# Mutations in a nanobody directed at a Flammeovirga DUF4180 protein

The target is a DUF4180 domain-containing protein from Flammeovirga.

Target sequence: MDYEIINNDDHILLTIKGEPDILVLNKALQESLSLVQTLSTPILFINGHQLNKNFKVFEKHHLISQLDEIGFSKDTNFFIMSDMSKEEKTLVETFGSNRSWKIKVFKYLDQVETIIKRTKTPVI

Starting nanobody, numbered sequentially along the chain: EVQLVESGGGLVQAGGSLRLSCVASGISIRTNIVAWYRQPPGNERDWVATIYEDIIEYADSVKGRFTVSRDNAKNTLYLQMNSLEPEDTATYYCWDDKKNIWGQGTLVTVSS

The predicted pose of the binder on its target:
């Protein structure tokens, strides 16, 4: 698995590609953390559309369970871009909410600006 | 007072079958993500299967041999284990994601 991290001033974009590798993704998350910590609103996009196949359920659970150990704050907004099914989307988001993580899964990259605006704007 | 209790473990010969039960109290498993894990002697805990609503996923090593089911009226999760192999020897745990709790485990020993 290869990855690329882009700092876009108001969010960090992590793109992952090739064969899923949980150890490489853990390392990529650790590298992303230092950049996310520089943002006034911590936002990390994880683009998984270039993976050859999805991570298994237990791998996703393991990664989400390790976000504390990596050092992410609970204020971090995790946005995952993937082709996963509606059922898998709900499962991943439930893993997150059960641990008080802000995790949302989206299908398309063209939603990024809308998502950033909603995340920065308080709901009254 | 949230508790998971596994039962049904024992000694079985290779090629045999066992059915494990996990009874939940203080929490409903109907809408939760629940799973079976196993810990072989002297090894780390390995994932076996997860169930969430209609989604069921199995580890490759047990696919086709093990079946997860649940009885919502009894608040019980089941693991049907068929064609058992000595490599299946482990303490089996059920786990609830919402509370991040484990049962005490039930030992399965598969003799050759």
């Amino acid at each position: 698995m290869d990855y690329e991290i882009i700092n876009n001033d108001d969010h960090i974009l992590l793109t992952i590609k090739g064969e899923p590798d949980i150890l490489v993704l853990n390392k990529a998350l650790q590298e992303s953390l230092s950049l996310v910590q520089t943002l006034s609103t911590p936002i990390l996009f994880i683009n998984g559309h270039q993976l050859n196949k999805n991570f298994k359920v237990f791998e996703k659970h393991h990664l989400i369970s390790q976000l504390d150990e990596i050092g992410f704050s609970k204020d971090t907004n995790f946005f995952i871009m993937s082709d996963m099914s509606k059922e898998e989307k709900t499962l991943v988001e439930t893993f997150g909410s059960n641990r008080s993580w802000k995790i949302k899964v989206f299908k398309y990259l063209d939603q990024v600006e809308t998502i950033i605006k909603r995340t920065k704007t308080p709901v009254i | 007072e949230v508790q998971l209790v596994e039962s049904g473990g024992g000694l079985v010969q290779a090629g045999g079958s066992l059915r494990l039960s996990c009874v939940a109290s203080g929490i409903s498993i109907r809408t939760n993500i629940v799973a079976w894990y196993r810990q072989p002697p002297g090894n780390e805990r390995d994932w076996v299967a997860t169930i969430y609503e209609d989604i069921i996923e199995y580890a490759d090593s047990v696919k086709g041999r093990f079946t997860v089911s649940r009885d919502n009226a009894k608040n019980t999760l089941y693991l049907q284990m068929n064609s058992l192999e000595p490599e299946d020897t482990a303490t089996y745990y059920c786990w609830d994601d919402k509370k991040n709790i484990w049962g005490q485990g039930t030992l399965v020993t598969v003799s050759s």

All structures and binding outcomes described here are computed predictions, and none has been measured.

## Step 1: T to V at position 50, E to A at position 57, K to T at position 98

Computed binding goes down with these three mutations. They remove a hydroxyl and a negative charge from the nanobody's CDR2 and a positive charge from its CDR3. Neither the starting design nor the variant can be placed reliably on the target, so contacts cannot explain the loss. The starting design remains the parent sequence, which changes only when a variant improves on it.

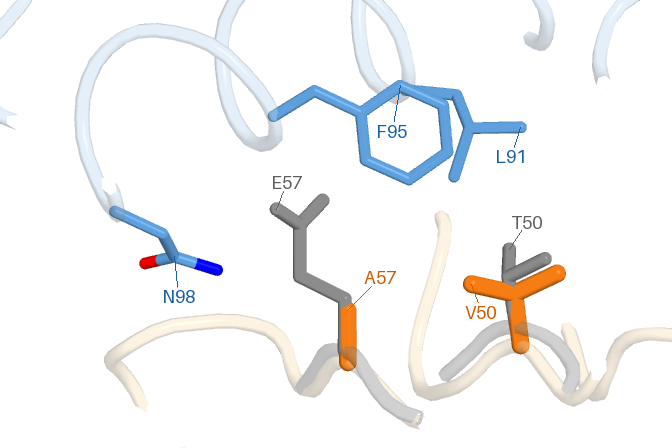
T to V at position 50 and E to A at position 57 are shown with the old binder laid onto the new pose, old side chains in gray, new ones in orange and target L91, F95 and N98 in blue. Dashes in these pictures mark polar contacts in a single prediction; the text follows the consensus of the predictions, so the two can differ.

## Step 2: T to N at position 50, D to V at position 97, K to T at position 98

This combination is expected to hurt. It puts an amide in CDR2 and strips two neighboring charges from CDR3, and the binding mode stays uncertain. The threonine at nanobody position 98 is shared with step 1, but since it is never tried alone, it cannot be blamed for either result.

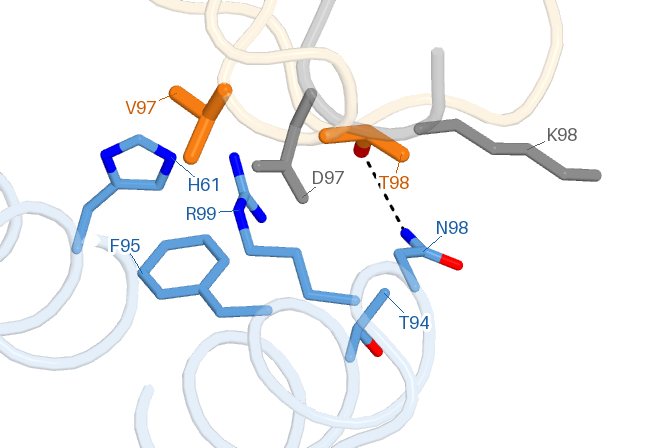
D to V at position 97 and K to T at position 98 are shown with target H61, T94, F95, N98 and R99.

## Step 3: Y to R at position 52, I to L at position 55

With this pair in CDR2, computed binding goes down. An aromatic ring gives way to a flexible, positively charged chain, and a hydrophobic residue changes its branching. There is still no dependable model of the complex from which to infer a cause.

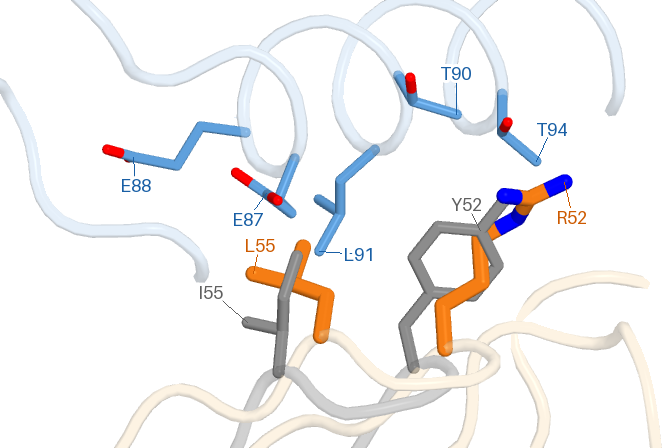
Y to R at position 52 and I to L at position 55 are shown with target E87, E88, T90, L91 and T94.

## Step 4: W to Q at position 95, D to Y at position 97

These two CDR3 mutations are expected to hurt. The loop loses a large aromatic side chain at one position and gains one, in place of a carboxylate, at the other. Its position on the target is unresolved both before and after, leaving the decline unexplained.

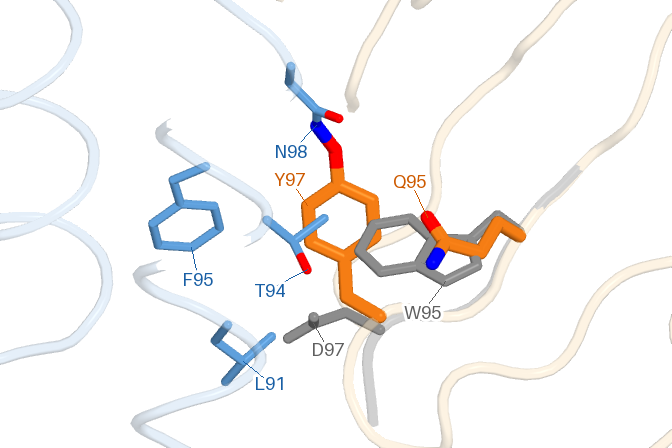
W to Q at position 95 and D to Y at position 97 are shown with target L91, T94, F95 and N98, the old binder laid onto the new pose.

## Step 5: T to R at position 50, Y to S at position 52

Computed binding again goes down. CDR2 gains a long basic side chain and trades a ring for a small polar group, without settling into a definite binding mode. Contacts offer no explanation, and the starting design is still the parent sequence.

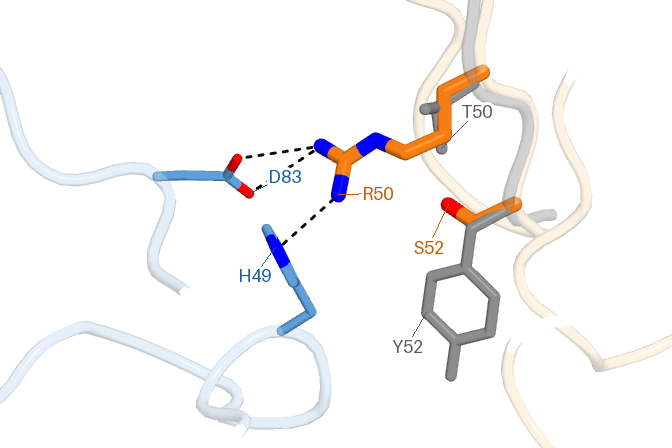
T to R at position 50 and Y to S at position 52 are shown with target H49 and D83, the old binder laid onto the new pose.

## Step 6: S to T at position 28, E to Q at position 53

Together these mutations are expected to help, and the variant becomes the parent sequence. The nanobody now takes up a well-defined position against a largely helical surface of the target. Its T28, in CDR1, has no persistent contact there, while its Q53, in CDR2, just grazes target E87.

Glutamine keeps the length of glutamate without the charge, so it may relieve repulsion from that acidic target residue. The two mutations arrive together, however, and neither can be credited separately.

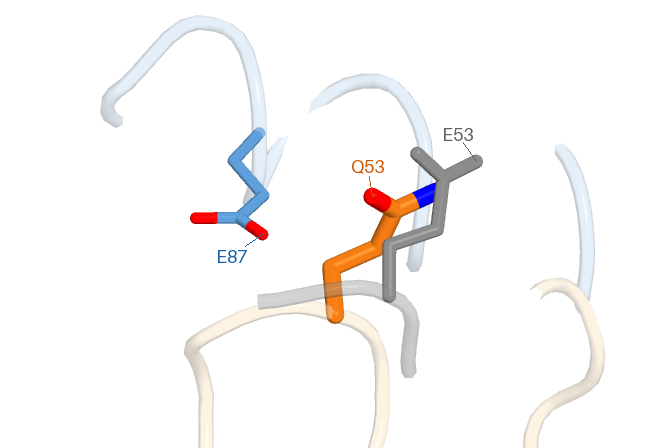
E to Q at position 53 is shown with target E87.

## Step 7: Q to S at position 53

Shortening this CDR2 side chain makes computed binding go down. Nanobody Q53 reaches the edge of target E87, whereas serine makes no lasting contact. Along with step 6, this suggests that the position benefits from a neutral side chain with some reach, although the lost contact is a marginal one. The glutamine stays.

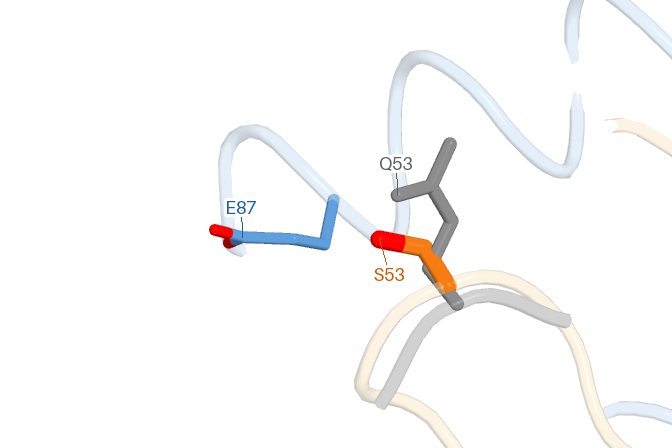
Q to S at position 53 is shown with target E87.

## Step 8: Y to R at position 52

Tried alone, this CDR2 mutation is expected to hurt severely. In the parent sequence, Y52 rests against target T90 and L91; with arginine, the complex can no longer be modelled with confidence. The threonine methyl group and the leucine side chain offer a nonpolar surface, which probably suits a flat ring much better than a mobile, charged chain.

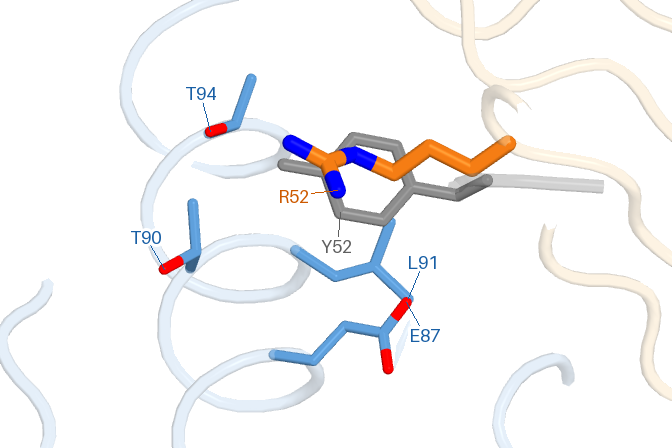
Y to R at position 52 is shown with target E87, T90, L91 and T94.

## Step 9: D to G at position 54

Computed binding goes down with glycine at this CDR2 position. Nanobody D54 lies close to target E87, an unfavorable pairing of negative charges, and glycine removes it but forms no stable contact of its own. Eliminating the repulsion is evidently not sufficient. The loop may become too flexible, or the position may need a side chain that can engage the target.

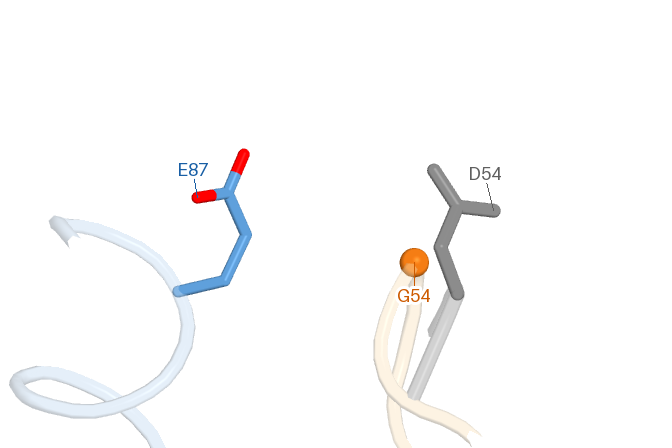
D to G at position 54 is shown with target E87.

## Step 10: D to R at position 54, W to N at position 95, D to Q at position 97

This set is expected to hurt a great deal, and the defined binding mode disappears. An arginine in CDR2 could in principle pair with target E87, but both CDR3 mutations replace residues that contact the target. Nanobody W95 leans on target H61. Nanobody D97 lies against target F95, hydrogen bonds to target N98 and forms a salt bridge with target R99.

Neutral glutamine cannot make that salt bridge, which is one plausible cause, though the three effects cannot be separated.

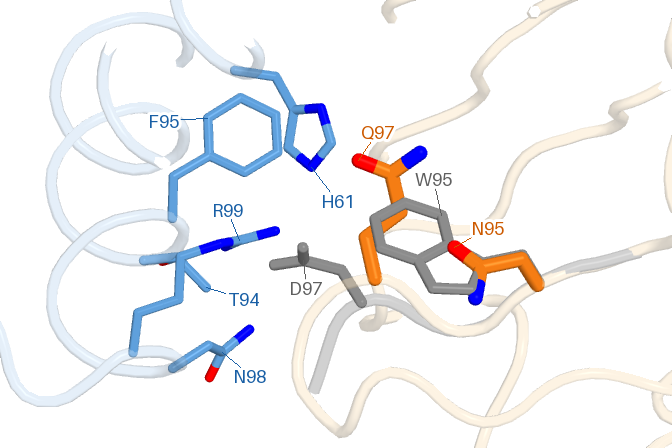
W to N at position 95 and D to Q at position 97 are shown with target H61, T94, F95, N98 and R99, the variant laid onto the earlier design's pose.

## Step 11: I to N at position 55

A polar residue at this CDR2 position makes computed binding go down. Nanobody I55 fits against target E87, E88 and L91, and the asparagine variant has no reliable placement. Although two of those partners are acidic, their side chains have nonpolar stems. Isoleucine probably covers these and the leucine, a role poorly filled by an amide.

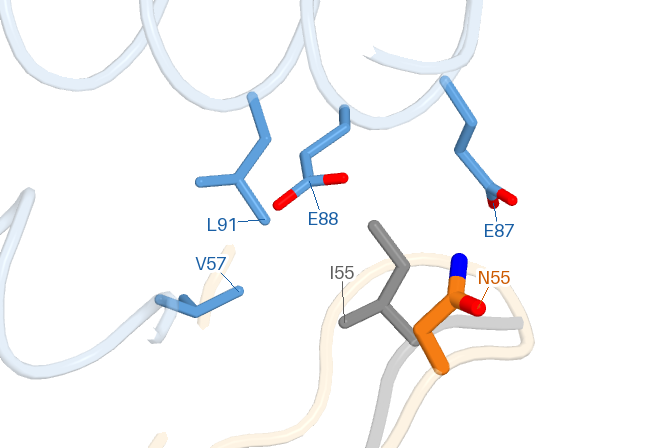
I to N at position 55 is shown with target V57, E87, E88 and L91, the variant laid onto the earlier design's pose.

## Step 12: I to E at position 33, E to I at position 57

Computed binding goes down sharply after this exchange, and the model of the complex becomes uncertain. Nanobody I33, in CDR1, sits against target T94 and F95, where a carboxylate would be costly to bury. Nanobody E57, in CDR2, lies along target K56 and V57 and hydrogen bonds to the backbone of target V57 and F58, bonds that an isoleucine side chain cannot form. Either mismatch could account for the loss.

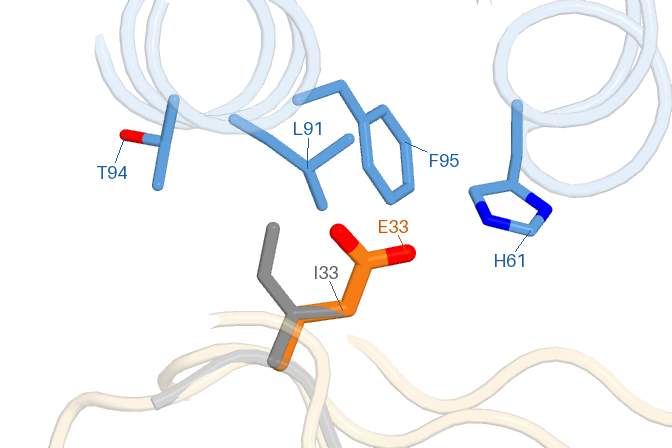
I to E at position 33 is shown with target H61, L91, T94 and F95, the variant laid onto the earlier design's pose.

## Step 13: Y to P at position 52, I to V at position 55, D to N at position 97

These mutations are expected to hurt badly, leaving no trustworthy binding mode. In CDR2, proline removes the aromatic ring from target T90 and L91 and constrains the backbone, while valine offers less surface to target E87, E88 and L91. In CDR3, asparagine retains the shape of aspartate but lacks the charge that pairs with target R99. Even the two conservative mutations may therefore contribute.

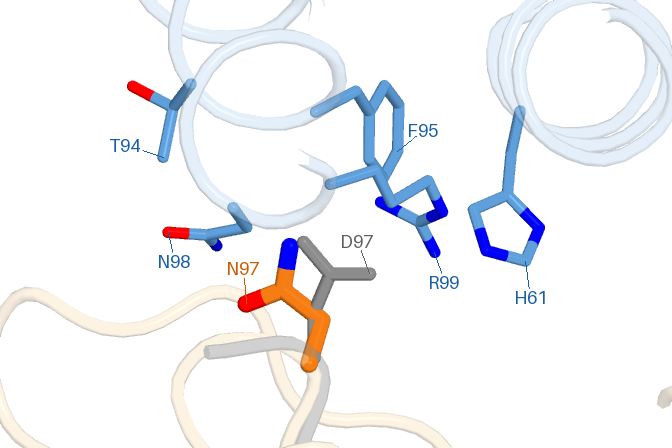
D to N at position 97 is shown with target H61, T94, F95, N98 and R99, the variant laid onto the earlier design's pose.

## Step 14: I to V at position 33, Y to K at position 52, E to N at position 57

A large drop in computed binding follows, and the nanobody's placement is lost. Lysine puts a positive charge where the tyrosine meets target T90 and L91, echoing step 8. Valine shortens the CDR1 side chain against target T94 and F95, and asparagine may fall short of the backbone of target V57 and F58. Their individual shares are unknown.

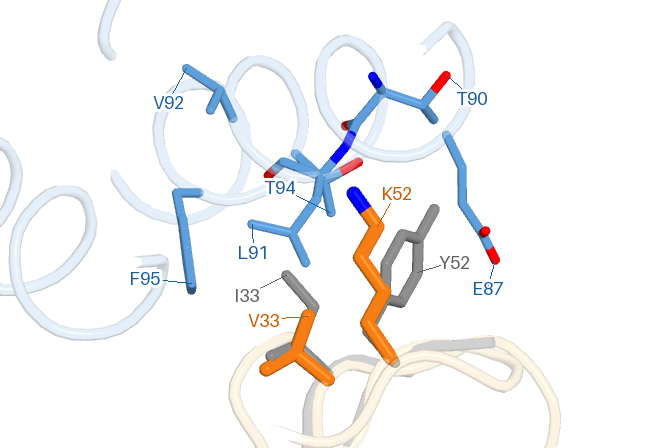
I to V at position 33 and Y to K at position 52 are shown with target E87, T90, L91, V92, T94 and F95, the variant laid onto the earlier design's pose.

## Step 15: I to T at position 33, Q to I at position 53

This pair is expected to hurt greatly, and the prediction no longer settles on a pose. Threonine is branched like isoleucine but smaller and more polar, so it probably covers target T94 and F95 less well. The new isoleucine in CDR2 also replaces a polar group beside target E87 with a hydrocarbon, which may add to the loss.

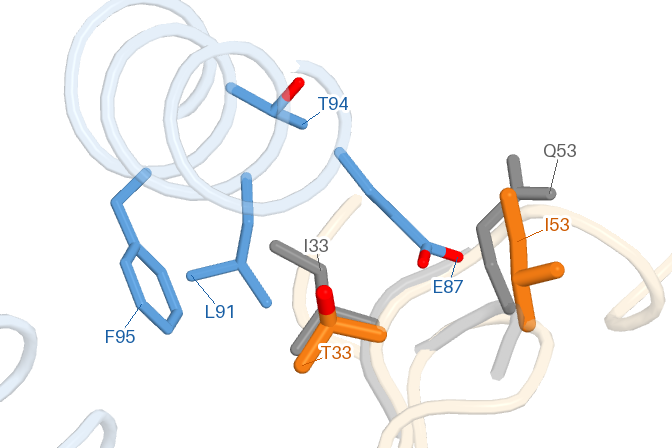
I to T at position 33 and Q to I at position 53 are shown with target E87, L91, T94 and F95, the variant laid onto the earlier design's pose.

## Step 16: Y to F at position 52

Computed binding goes up markedly, and this variant becomes the parent sequence. Phenylalanine rests on the same target residues as tyrosine, T90 and L91, so its partners alone do not explain the gain. The only chemical difference is the missing hydroxyl, which may have been costly to shield from water or may have kept the ring from seating closely. Nanobody I33 now also reaches target L91, consistent with a snugger fit.

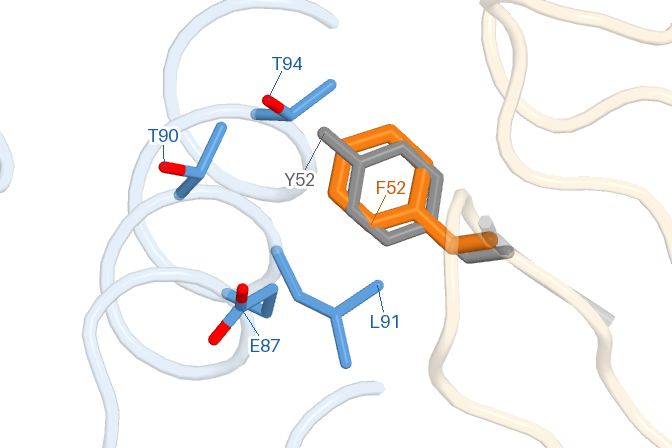
Y to F at position 52 is shown with target E87, T90, L91 and T94.

## Step 17: I to V at position 33, F to L at position 52, D to Y at position 97

Against the new parent sequence, these mutations are expected to hurt heavily, and confidence in the pose is lost. Valine and leucine remain hydrophobic but offer less surface to target T90, L91, T94 and F95. Tyrosine in CDR3 adds bulk near target F95 and N98 and gives up the salt bridge to target R99. Poorer packing, the lost charge or both could be responsible.

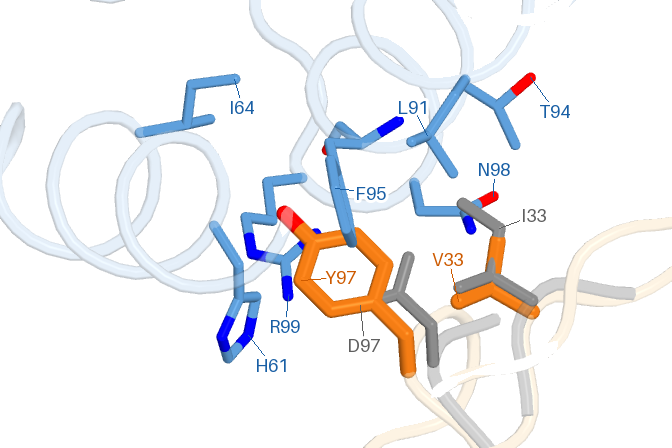
I to V at position 33 and D to Y at position 97 are shown with target H61, I64, L91, T94, F95, N98 and R99, the variant laid onto the earlier design's pose.

## Step 18: N to R at position 32, D to S at position 54, W to L at position 95

Computed binding goes up, and all three mutations enter the parent sequence. In CDR2, the repulsion between nanobody D54 and target E87 gives way to hydrogen bonds from S54 to the same glutamate, involving both side chain and backbone. Position 32, in CDR1, has no regular contact before or after, and L95, in CDR3, gives up the tryptophan's contact with target H61.

The serine is the most plausible source of the gain, since it both removes the charge and supplies the partner that glycine did not in step 9. No variant isolates it, so this remains an inference.

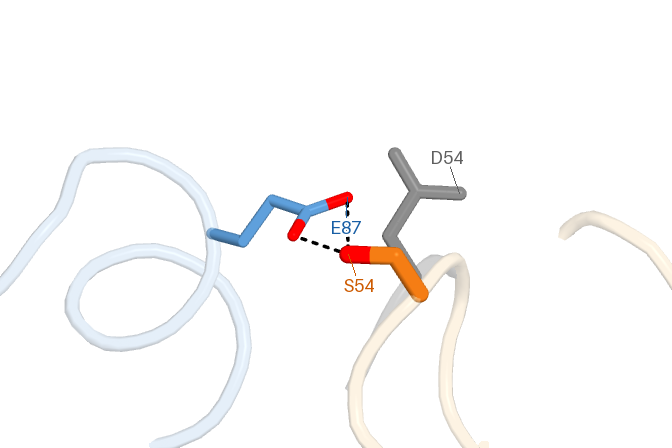
D to S at position 54 is shown with target E87.

## Step 19: I to V at position 33, F to S at position 52, S to E at position 54

Computed binding goes down steeply, and no dependable complex is predicted. Valine trims the contact with target L91, T94 and F95, and serine removes the ring from target T90 and L91. Glutamate replaces the hydrogen-bonding serine and returns a negative charge to the vicinity of target E87. Each is a plausible liability, and none is carried forward.

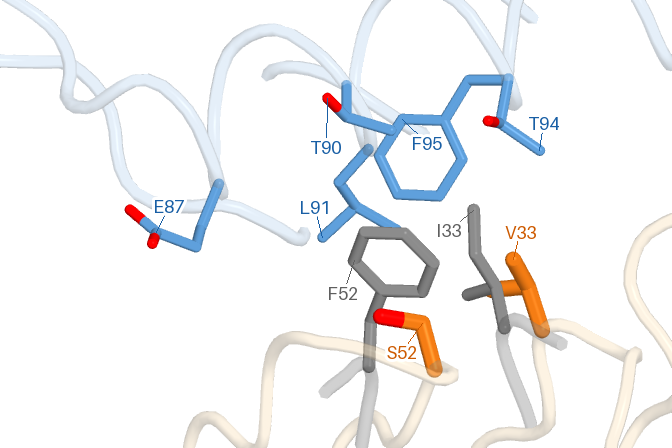
I to V at position 33 and F to S at position 52 are shown with target E87, T90, L91, T94 and F95.

## The resulting design

The best design is that of step 18, which differs from the start at T28, R32, F52, Q53, S54 and L95. Its computed binding is far above that of the starting nanobody, and its interface is predicted with confidence.

Final sequence: EVQLVESGGGLVQAGGSLRLSCVASGITIRTRIVAWYRQPPGNERDWVATIFQSIIEYADSVKGRFTVSRDNAKNTLYLQMNSLEPEDTATYYCLDDKKNIWGQGTLVTVSS

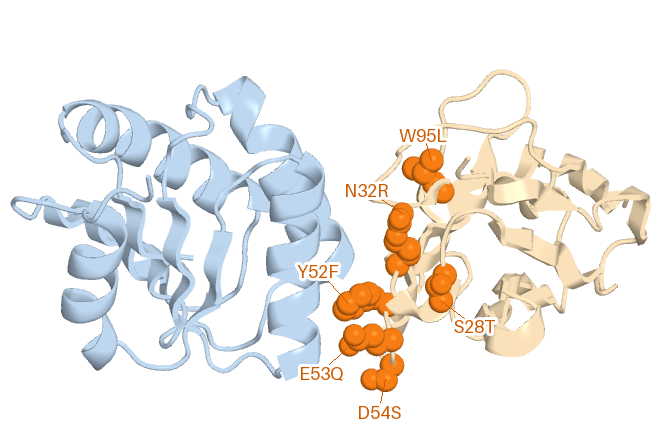
The whole final complex is shown with the target in pale blue, the nanobody in pale orange and the side chains that differ from the start as orange spheres.

## What this target wants from a binder

The predictions favor close hydrophobic coverage of the helical patch formed by target T90, L91, T94 and F95. Nanobody F52, I33 and I55 provide it, and all three touch target L91. The evidence is most direct at position 52, where phenylalanine is strongly preferred to tyrosine, and at position 55, where isoleucine is preferred to asparagine. Every replacement of nanobody I33 fares badly, though always alongside other mutations.

Around this patch, the predictions favor matched polar groups. Target E87 is best met by neutral residues, with serine at nanobody position 54 and glutamine at position 53. Nanobody D97 supplies a carboxylate for target N98 and R99, and nanobody E57 hydrogen bonds to the backbone of target V57 and F58; neither is varied alone. Nanobody W47, in the framework, T50 and K98 complete the interface against target F58, V57 and N98, respectively, while the contact with target H61 appears dispensable.

The predictions argue against charged, polar or smaller side chains on the hydrophobic patch, acidic residues beside target E87, glycine at nanobody position 54, and loss of the carboxylates at nanobody positions 57 and 97.